# Substitutions in a minibinder against a Nitratireductor effector binding domain

The target is the effector binding domain of a bacterial transcription activator from Nitratireductor.

Target sequence: MNFELTERDAQTLFGMIWQGSHEEAARGEVKKVISLMEALRQKAVAAVGEDGGEYEHSGLIGISRNDRPYGFRYLVALPAALAAHVSHEDMRGHDFPRMSFATAWHGAEDGDVFSHYQSMSDWIEAQGLQWARRVLHHREEYTAPAILQGAPVLRLMMPVEKS

Starting binder sequence: RRRRRRRDDDDDDDDKEEFRRFLKKMLDLFQNGDFPPDFAHFLFNIADSIERFAKRLGISSREIRKALKKAKKSPSFSAIKKLARVLLRSI

Predicted structure:
């Protein structure tokens, strides 16, 4: 497994928040917001015109916040460069500070996502780091359009800080 | 429905009852659910929620630590169900 440290600069991400229970997530309620945001992403790519090809591989960004007693929140956002090219009444800006992440690409050969996050957690400890959950639980950067076609191909990202 | 709001002692009892309800809902979900393939994305949130609530409530035992370690090391619906059952016996 190939884990690495990566940074993301402070940024505003534009998207929609799903929030609800684990039961609602199990019924696929999160996928409704993901599908809507993917449609908006494709509209934004088309609106960019000939330069849209630069964004074909810039998928959605998912950010989980596990700050509810009986569920969680999941922001589904556009890549920052695409946000100016589409609007929707339910899209909002969400501010994030500069953050460090442990990251790995997840594909079909990496087993399930949960097991991959557990291996990442072990790697974080081995690096003398700790999971930094103050701002967000974890971040996922999707390869469009794979998120809607079954087992997703995505970059798994856990926020970290020095122990 | 009776709600008891108090200074310190009642908060612990209310929190335990909320955790018990959460665990029962999760067991019911796993017994009755037909999960789509992408639901596995959210198991990370479920496992963390269980651990965080158990720590907040000061719930720990050798059996709980074993069940939690197994659920984290070999995650599965079965492992999470076992963890939830162990916790329910403890509260």
């Amino acid at each position: 497994m190939n884990f690495e440290l990566t940074e993301r600069d402070a940024q505003t991400l534009f998207g929609m928040i799903w929030q609800g229970s684990h039961e609602e997530a199990a019924r696929g309620e999160v996928k409704k917001v993901i599908s809507l945001m993917e449609a908006l992403r494709q509209k934004a790519v088309a609106a960019v015109g000939e330069d849209g090809g630069e964004y074909e591989h810039s998928g959605l960004i998912g950010i989980s916040r596990n700050d509810r007693p009986y569920g969680f929140r999941y922001l589904v956002a556009l890549p920052a460069a695409l946000a100016a090219h589409v609007s929707h009444e339910d899209m909002r800006g969400h501010d994030f500070p500069r953050m460090s992440f442990a990251t790995a690409w997840h594909g079909a050969e990496d087993g399930d996502v949960f097991s991959h996050y557990q291996s990442m957690s072990d790697w974080i400890e081995a690096q003398g780091l700790q999971w930094a959950r103050r701002v967000l639980h974890h971040r996922e950067e999707y390869t469009a359009p794979a998120i809607l076609q079954g087992a997703p191909v995505l970059r798994l990202m856990m926020p970290v800080e020095k122990s | 429905r009776r709600r008891r709001r108090r200074r310190d002692d009642d908060d612990d009892d209310d929190d335990k009852e909320e955790f018990r309800r959460f665990l029962k809902k999760m067991l019911d979900l796993f017994q009755n659910g037909d999960f789509p393939p992408d639901f596995a994305h959210f198991l990370f949130n479920i496992a963390d929620s269980i651990e965080r609530f158990a720590k907040r409530l000061g719930i720990s035992s050798r059996e709980i630590r074993k069940a939690l370690k197994k659920a984290k090391k070999s995650p599965s619906f079965s492992a999470i169900k076992k963890l939830a059952r162990v916790l329910l016996r403890s509260i």

All structures and binding outcomes here are computational predictions, and none has been measured experimentally.

## 1. Leu43Arg and Asn45Leu

If the binder takes on Leu43Arg and Asn45Leu, both in its second helix, its engagement with the target will likely be greatly enhanced. The starting design has no reliable placement on the target. Now Arg43 rests against target Phe114, while Leu45 nestles among target Ser64, Asn66, Phe72 and His137 and hydrogen-bonds to Asn66 through its backbone. Leucine plausibly suits this partly aromatic patch better than asparagine, but neither substitution can be credited alone. This candidate becomes the parent sequence.

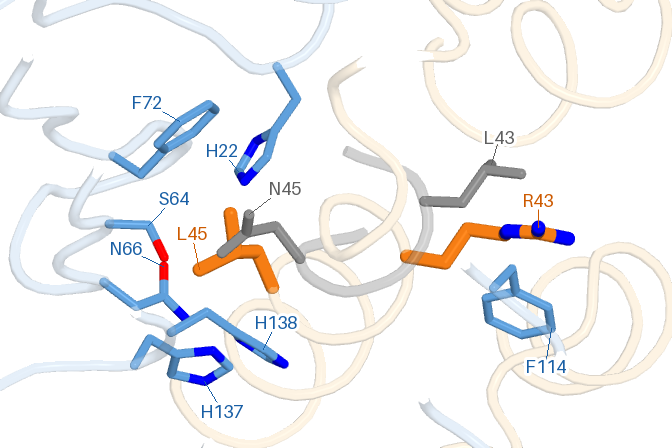
Leu43Arg and Asn45Leu near target Asn66, Phe72, Phe114 and His137, with old side chains gray, new ones orange and target residues blue. Only one of the repeated predictions is pictured each time, with dashes for its possible hydrogen bonds; the text follows the consensus of the predictions, so the two can differ.

## 2. Asp48Asn

The Asp48Asn variant is predicted to lose much of its affinity for the target. In the parent, Asp48 on helix 2 forms a salt bridge with target Arg133 and a hydrogen bond with His137. Asparagine keeps the size but removes the charge, and the binder can no longer be placed with confidence, which suggests that the charge matters. The parent stands.

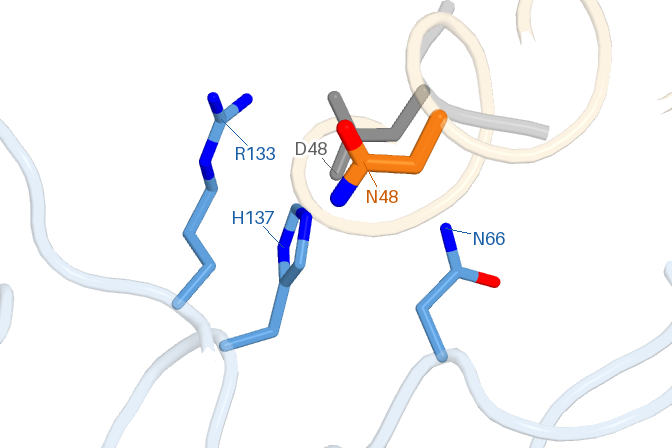
Asp48Asn, laid onto the parent's pose, with target Asn66, Arg133 and His137.

## 3. Ser49Thr

Ser49Thr yields a binder expected to grip the target about as firmly as the parent. Ser49, on helix 2, hydrogen-bonds to target His22 and Asn66; threonine keeps a hydroxyl but only the Asn66 bond. Elsewhere, binder Phe39 trades target Phe72 for Ile34, and binder His41 loses its bond to Ser64. These shifts bring no net benefit, and serine stays.

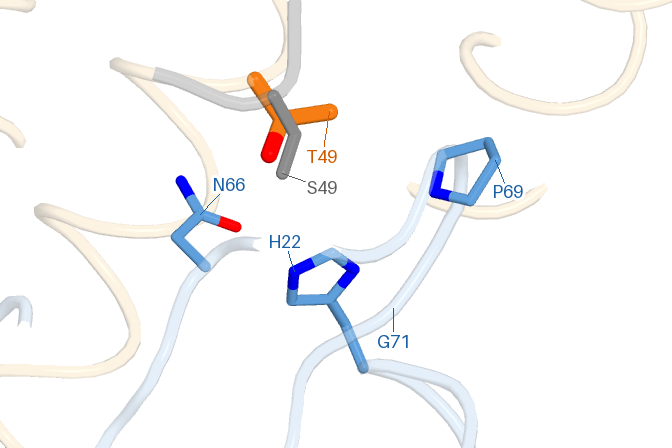
Ser49Thr beside target His22, Asn66 and Pro69.

## 4. Phe53His

Phe53His pushes predicted binding upward. Both rings, projecting from helix 2, lie against Pro69 and Tyr70 in a target loop, so the contacts do not explain the gain. A smaller, more polar ring may simply sit more comfortably there. His53 is carried forward.

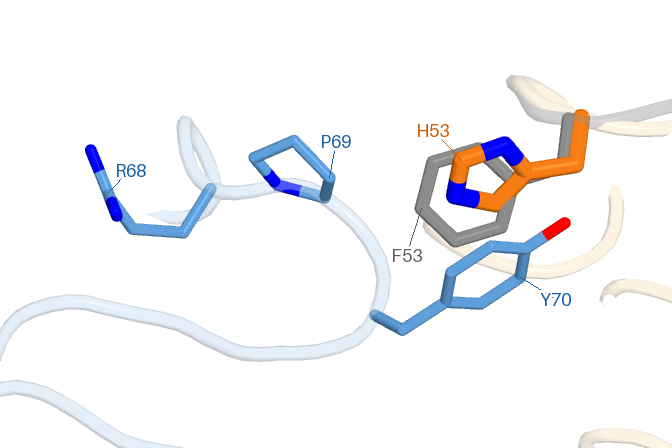
Phe53His next to target Arg68, Pro69 and Tyr70.

## 5. His41Gly

The His41Gly variant is modelled to bind less strongly than the parent. Near the start of helix 2, His41 hydrogen-bonds to target Ser64 and Glu140 and leans on Tyr117 and His138. Glycine manages only a backbone bond to Glu140. New hydrogen bonds appear elsewhere, but apparently cannot replace a ring that both fills space and pairs with polar groups. Histidine is retained.

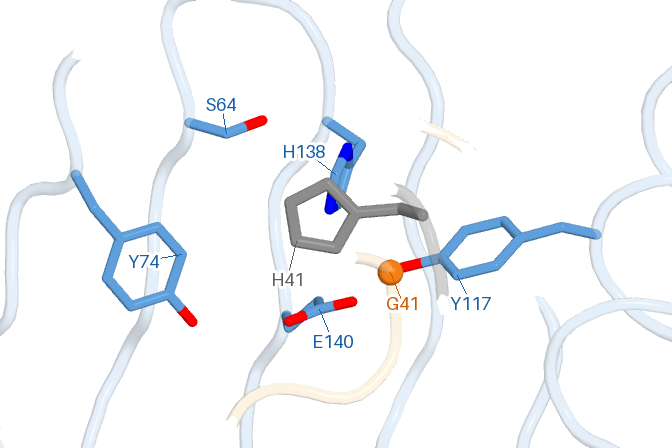
His41Gly among target Ser64, Tyr117, His138 and Glu140.

## 6. Asp48Gly

With Asp48Gly, the binder's engagement with the target will likely be severely impaired. Glycine gives up the salt bridge to target Arg133 and the hydrogen bond to His137, and merely grazes Asn66. It may also loosen the helix, but since asparagine fares badly too, the missing carboxylate is the simpler explanation. The parent is unchanged.

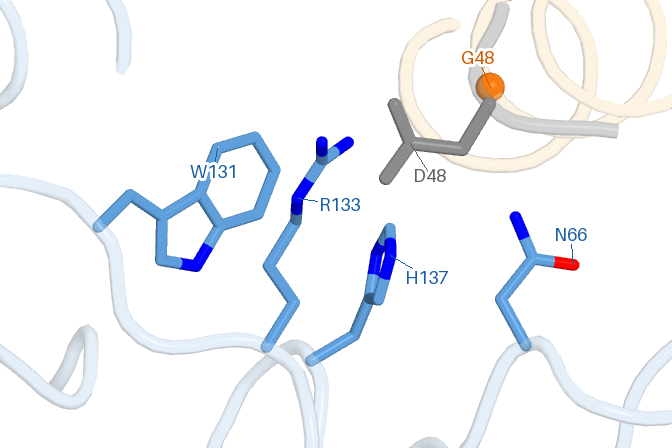
Asp48Gly with target Asn66, Trp131, Arg133 and His137.

## 7. Arg52Gly

The Arg52Gly variant is expected to lose affinity. Arg52 reaches from helix 2 to hydrogen-bond with the target backbone at Asn66 and Arg68, whereas glycine makes no lasting contact. A long side chain rich in donors seems well suited to this loop's carbonyls. Arginine stays.

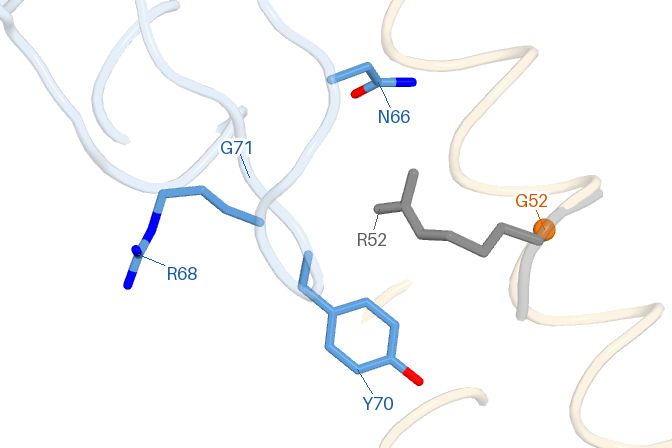
Arg52Gly facing target Asn66, Arg68 and Tyr70.

## 8. Arg43Ala

Arg43Ala yields a binder predicted to hold the target far less firmly than the parent. Alanine still touches target Phe114, but presumably covers less of the ring and cannot offer it a positive charge. Nearby contacts rearrange too: binder Phe39 leaves target Tyr74 and binder Ala40 leaves Val113, while binder Phe42 picks up Val30 and Tyr74. Arg43 evidently contributes to the parent and is kept.

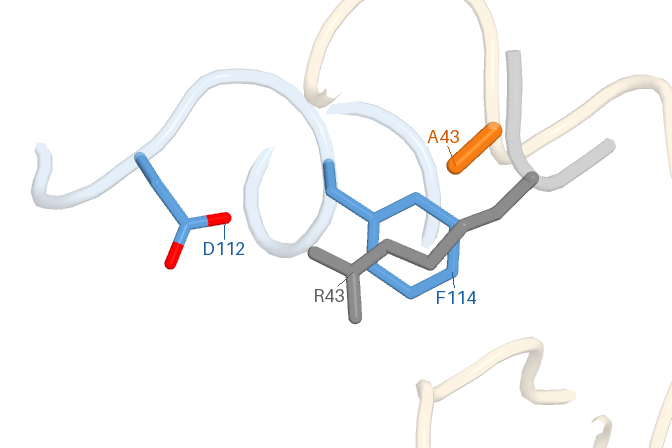
Arg43Ala near target Asp112 and Phe114.

## 9. Phe42Gln

Phe42Gln moves computed binding up. Phe42, on helix 2, sits against target Ala25 and Phe72. Glutamine gives up Ala25, keeps Phe72 and adds a hydrogen bond to the backbone of target His22, a polar partner that phenylalanine cannot satisfy. That bond may account for the gain, though other contacts shift as well, with binder Asp48 now bonding to target Asn66. Gln42 joins the parent sequence.

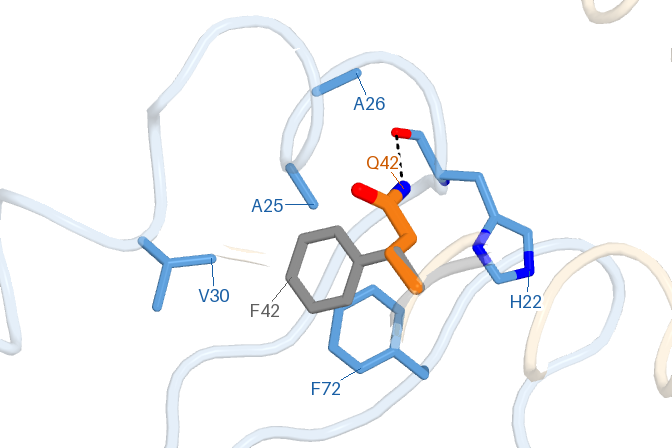
Phe42Gln among target His22, Ala25 and Phe72.

## 10. Ile46Phe

The Ile46Phe variant is predicted to bind much more weakly than the parent. Ile46, on helix 2, packs against His22 in a target helix. With phenylalanine there, the model finds no convincing arrangement for the complex, perhaps because the larger, rigid ring fits poorly. Isoleucine remains.

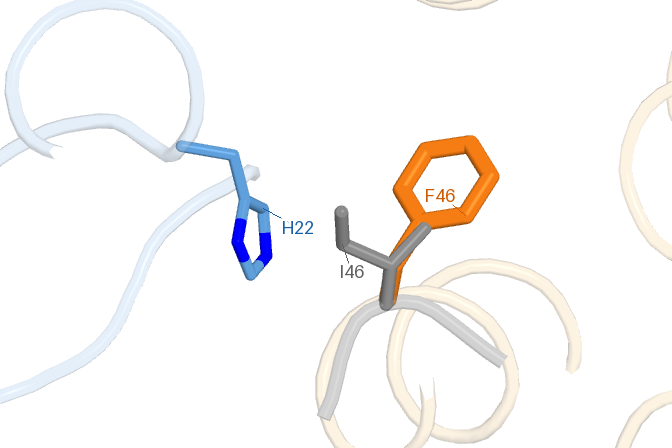
Ile46Phe beside target His22.

## 11. Ala40Gly

If the binder takes on Ala40Gly, its engagement will likely be preserved. Ala40 opens helix 2 and rests on target Val113 and Phe114; glycine only brushes these and Tyr117. Meanwhile binder Met26 gains contact with target Glu23, and binder His41 with Tyr74. The methyl group seems dispensable, but removing it brings no advantage, so the parent keeps it.

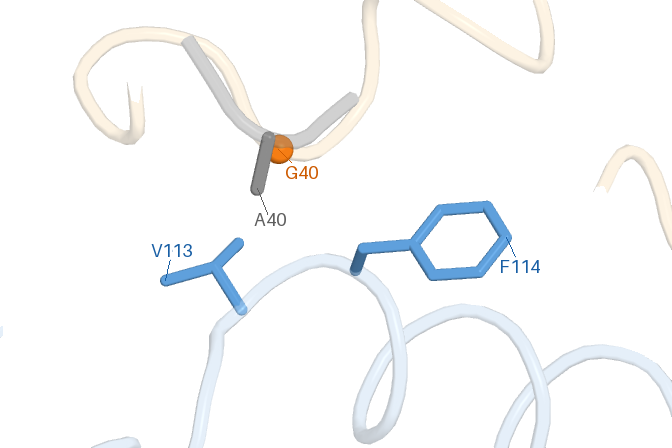
Ala40Gly against target Val113 and Phe114.

## 12. His41Gly

On the parent that now carries Gln42, His41Gly is expected to cost a great deal of affinity. The hydrogen bonds to target Ser64 and Glu140 vanish, and glycine only skims Tyr117, His138 and Glu140. At the other end of the interface, binder His53 loses its hold on target Pro69, hinting that His41 helps seat the whole helix. The substitution is dropped.

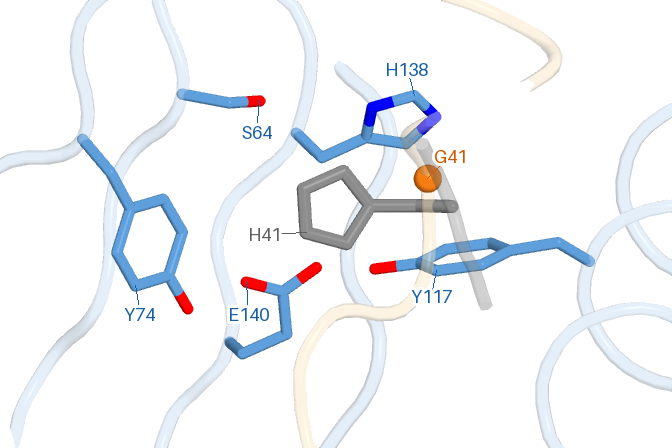
His41Gly with target Ser64, Tyr74, Tyr117, His138 and Glu140.

## 13. Asp48Asn

Asp48Asn, in this newer background, gives a far weaker predicted grip. Asp48 here hydrogen-bonds to target Asn66 and His137 as well as pairing with Arg133. Asparagine docks this time, but makes only a hydrogen bond to Arg133. A neutral amide apparently cannot stand in for the carboxylate, and aspartate is kept.

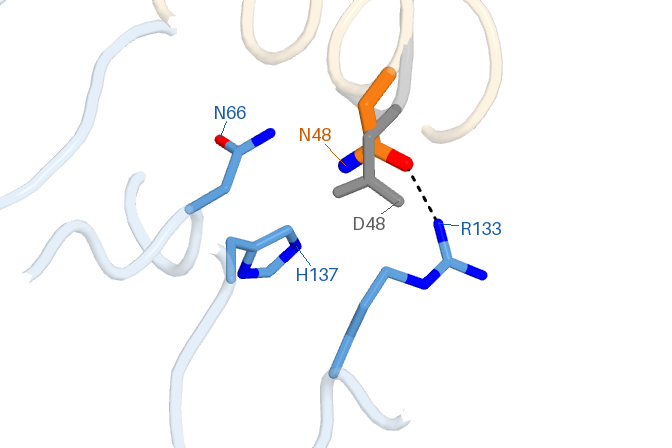
Asp48Asn facing target Asn66, Arg133 and His137.

## 14. Ser49Thr

Ser49Thr, on the parent with Gln42 and His53, raises predicted binding. Threonine now keeps serine's hydrogen bonds to both target His22 and Asn66, and also packs against His22 and Tyr70, presumably helped by its extra methyl. Binder Arg52 gains a bond to the backbone of target Arg68, although binder Lys72 comes close to the like-charged Arg133. Since this substitution was neutral in candidate 3, its value seems to depend on its neighbours. Thr49 is carried forward.

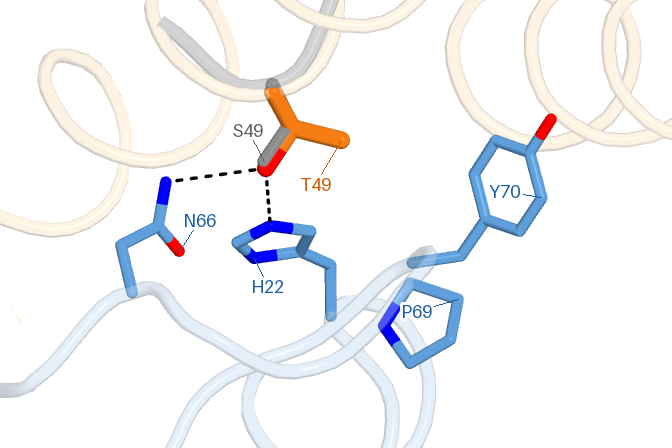
Ser49Thr among target His22, Asn66, Pro69 and Tyr70.

## 15. Ala40Gly and Ile46Phe

The variant with both Ala40Gly and Ile46Phe is modelled to bind far less strongly than the parent. Gly40 has only faint contact with target Val113 and Phe114, while Phe46 takes isoleucine's place against His22. Binder Lys73, in helix 3, loses its salt bridge to target Glu125. Candidates 10 and 11 cast suspicion on the phenylalanine, though this pair cannot separate the effects. Neither substitution is adopted.

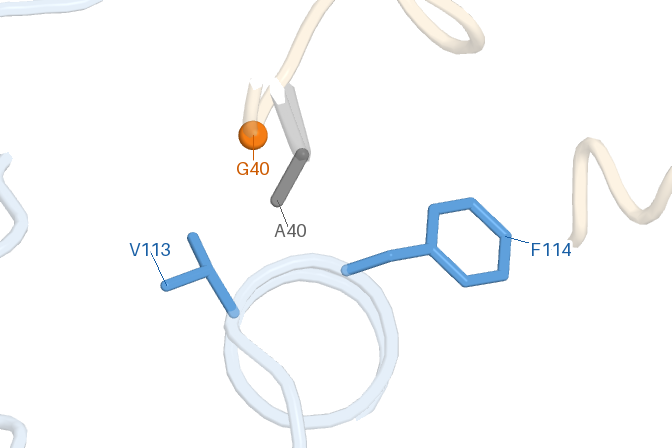
The Ala40Gly site of the double variant, with target Val113 and Phe114.

## 16. Ile46Phe

If the same parent takes on Ile46Phe alone, its engagement will likely be greatly impaired, so this substitution suffices for a large loss. Phe46 still touches target His22, but binder Met26 loses its own contact with that residue. Binder Phe39 also leaves target Phe72, and binder His41 loses its bond to Ser64. The ring may be crowding its neighbours out of position. Ile46 stays.

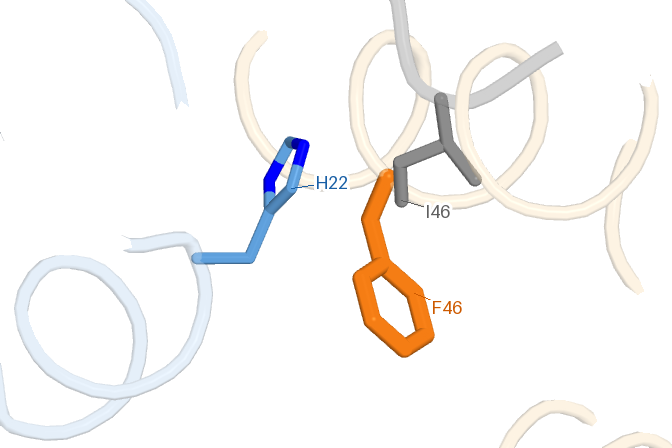
Ile46Phe against target His22.

## What the target asks of a binder

The best design is candidate 14, carrying Phe42Gln, Leu43Arg, Asn45Leu, Ser49Thr and Phe53His. It is predicted to bind far better than the starting design, with a confidently modelled interface.

Final binder sequence: RRRRRRRDDDDDDDDKEEFRRFLKKMLDLFQNGDFPPDFAHQRFLIADTIERHAKRLGISSREIRKALKKAKKSPSFSAIKKLARVLLRSI

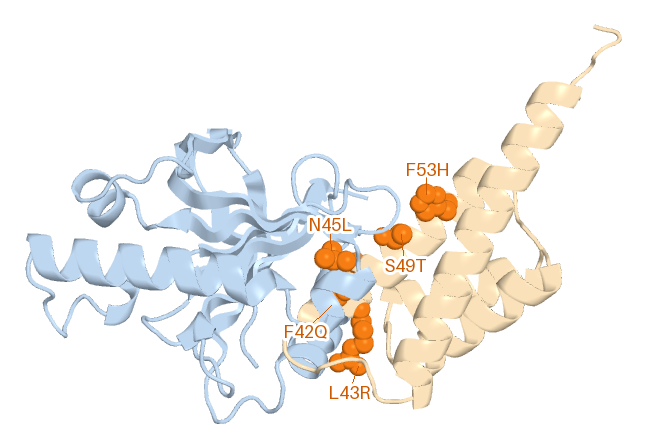
The final complex, with the target pale blue, the binder pale orange and the side chains that differ from the start as orange spheres.

The predictions favor an interface carried by binder helix 2, with well-matched polar groups. They call for a carboxylate at 48 to meet target Arg133, Asn66 and His137, and a histidine at 41 linking Ser64 and Glu140. Arginine is preferred at 43, against target Phe114, and at 52, along the backbone of the Asn66 to Pro69 loop. Glutamine at 42 and histidine at 53 both outperform phenylalanine, and with those in place threonine is favored at 49.

For nonpolar packing, the predictions favor isoleucine at 46 against target His22. Leu45 fits beside target Phe72 and His137, though it was never tested alone. Binder Phe39 and Phe44, helix 1 and the region around Lys73 add further contacts whose importance is also untested. Position 40 tolerates either alanine or glycine.

The changes to avoid, on these predictions, are removing the charge at 48, cutting back the side chains at 41, 43 or 52, and putting a bulky ring at 46.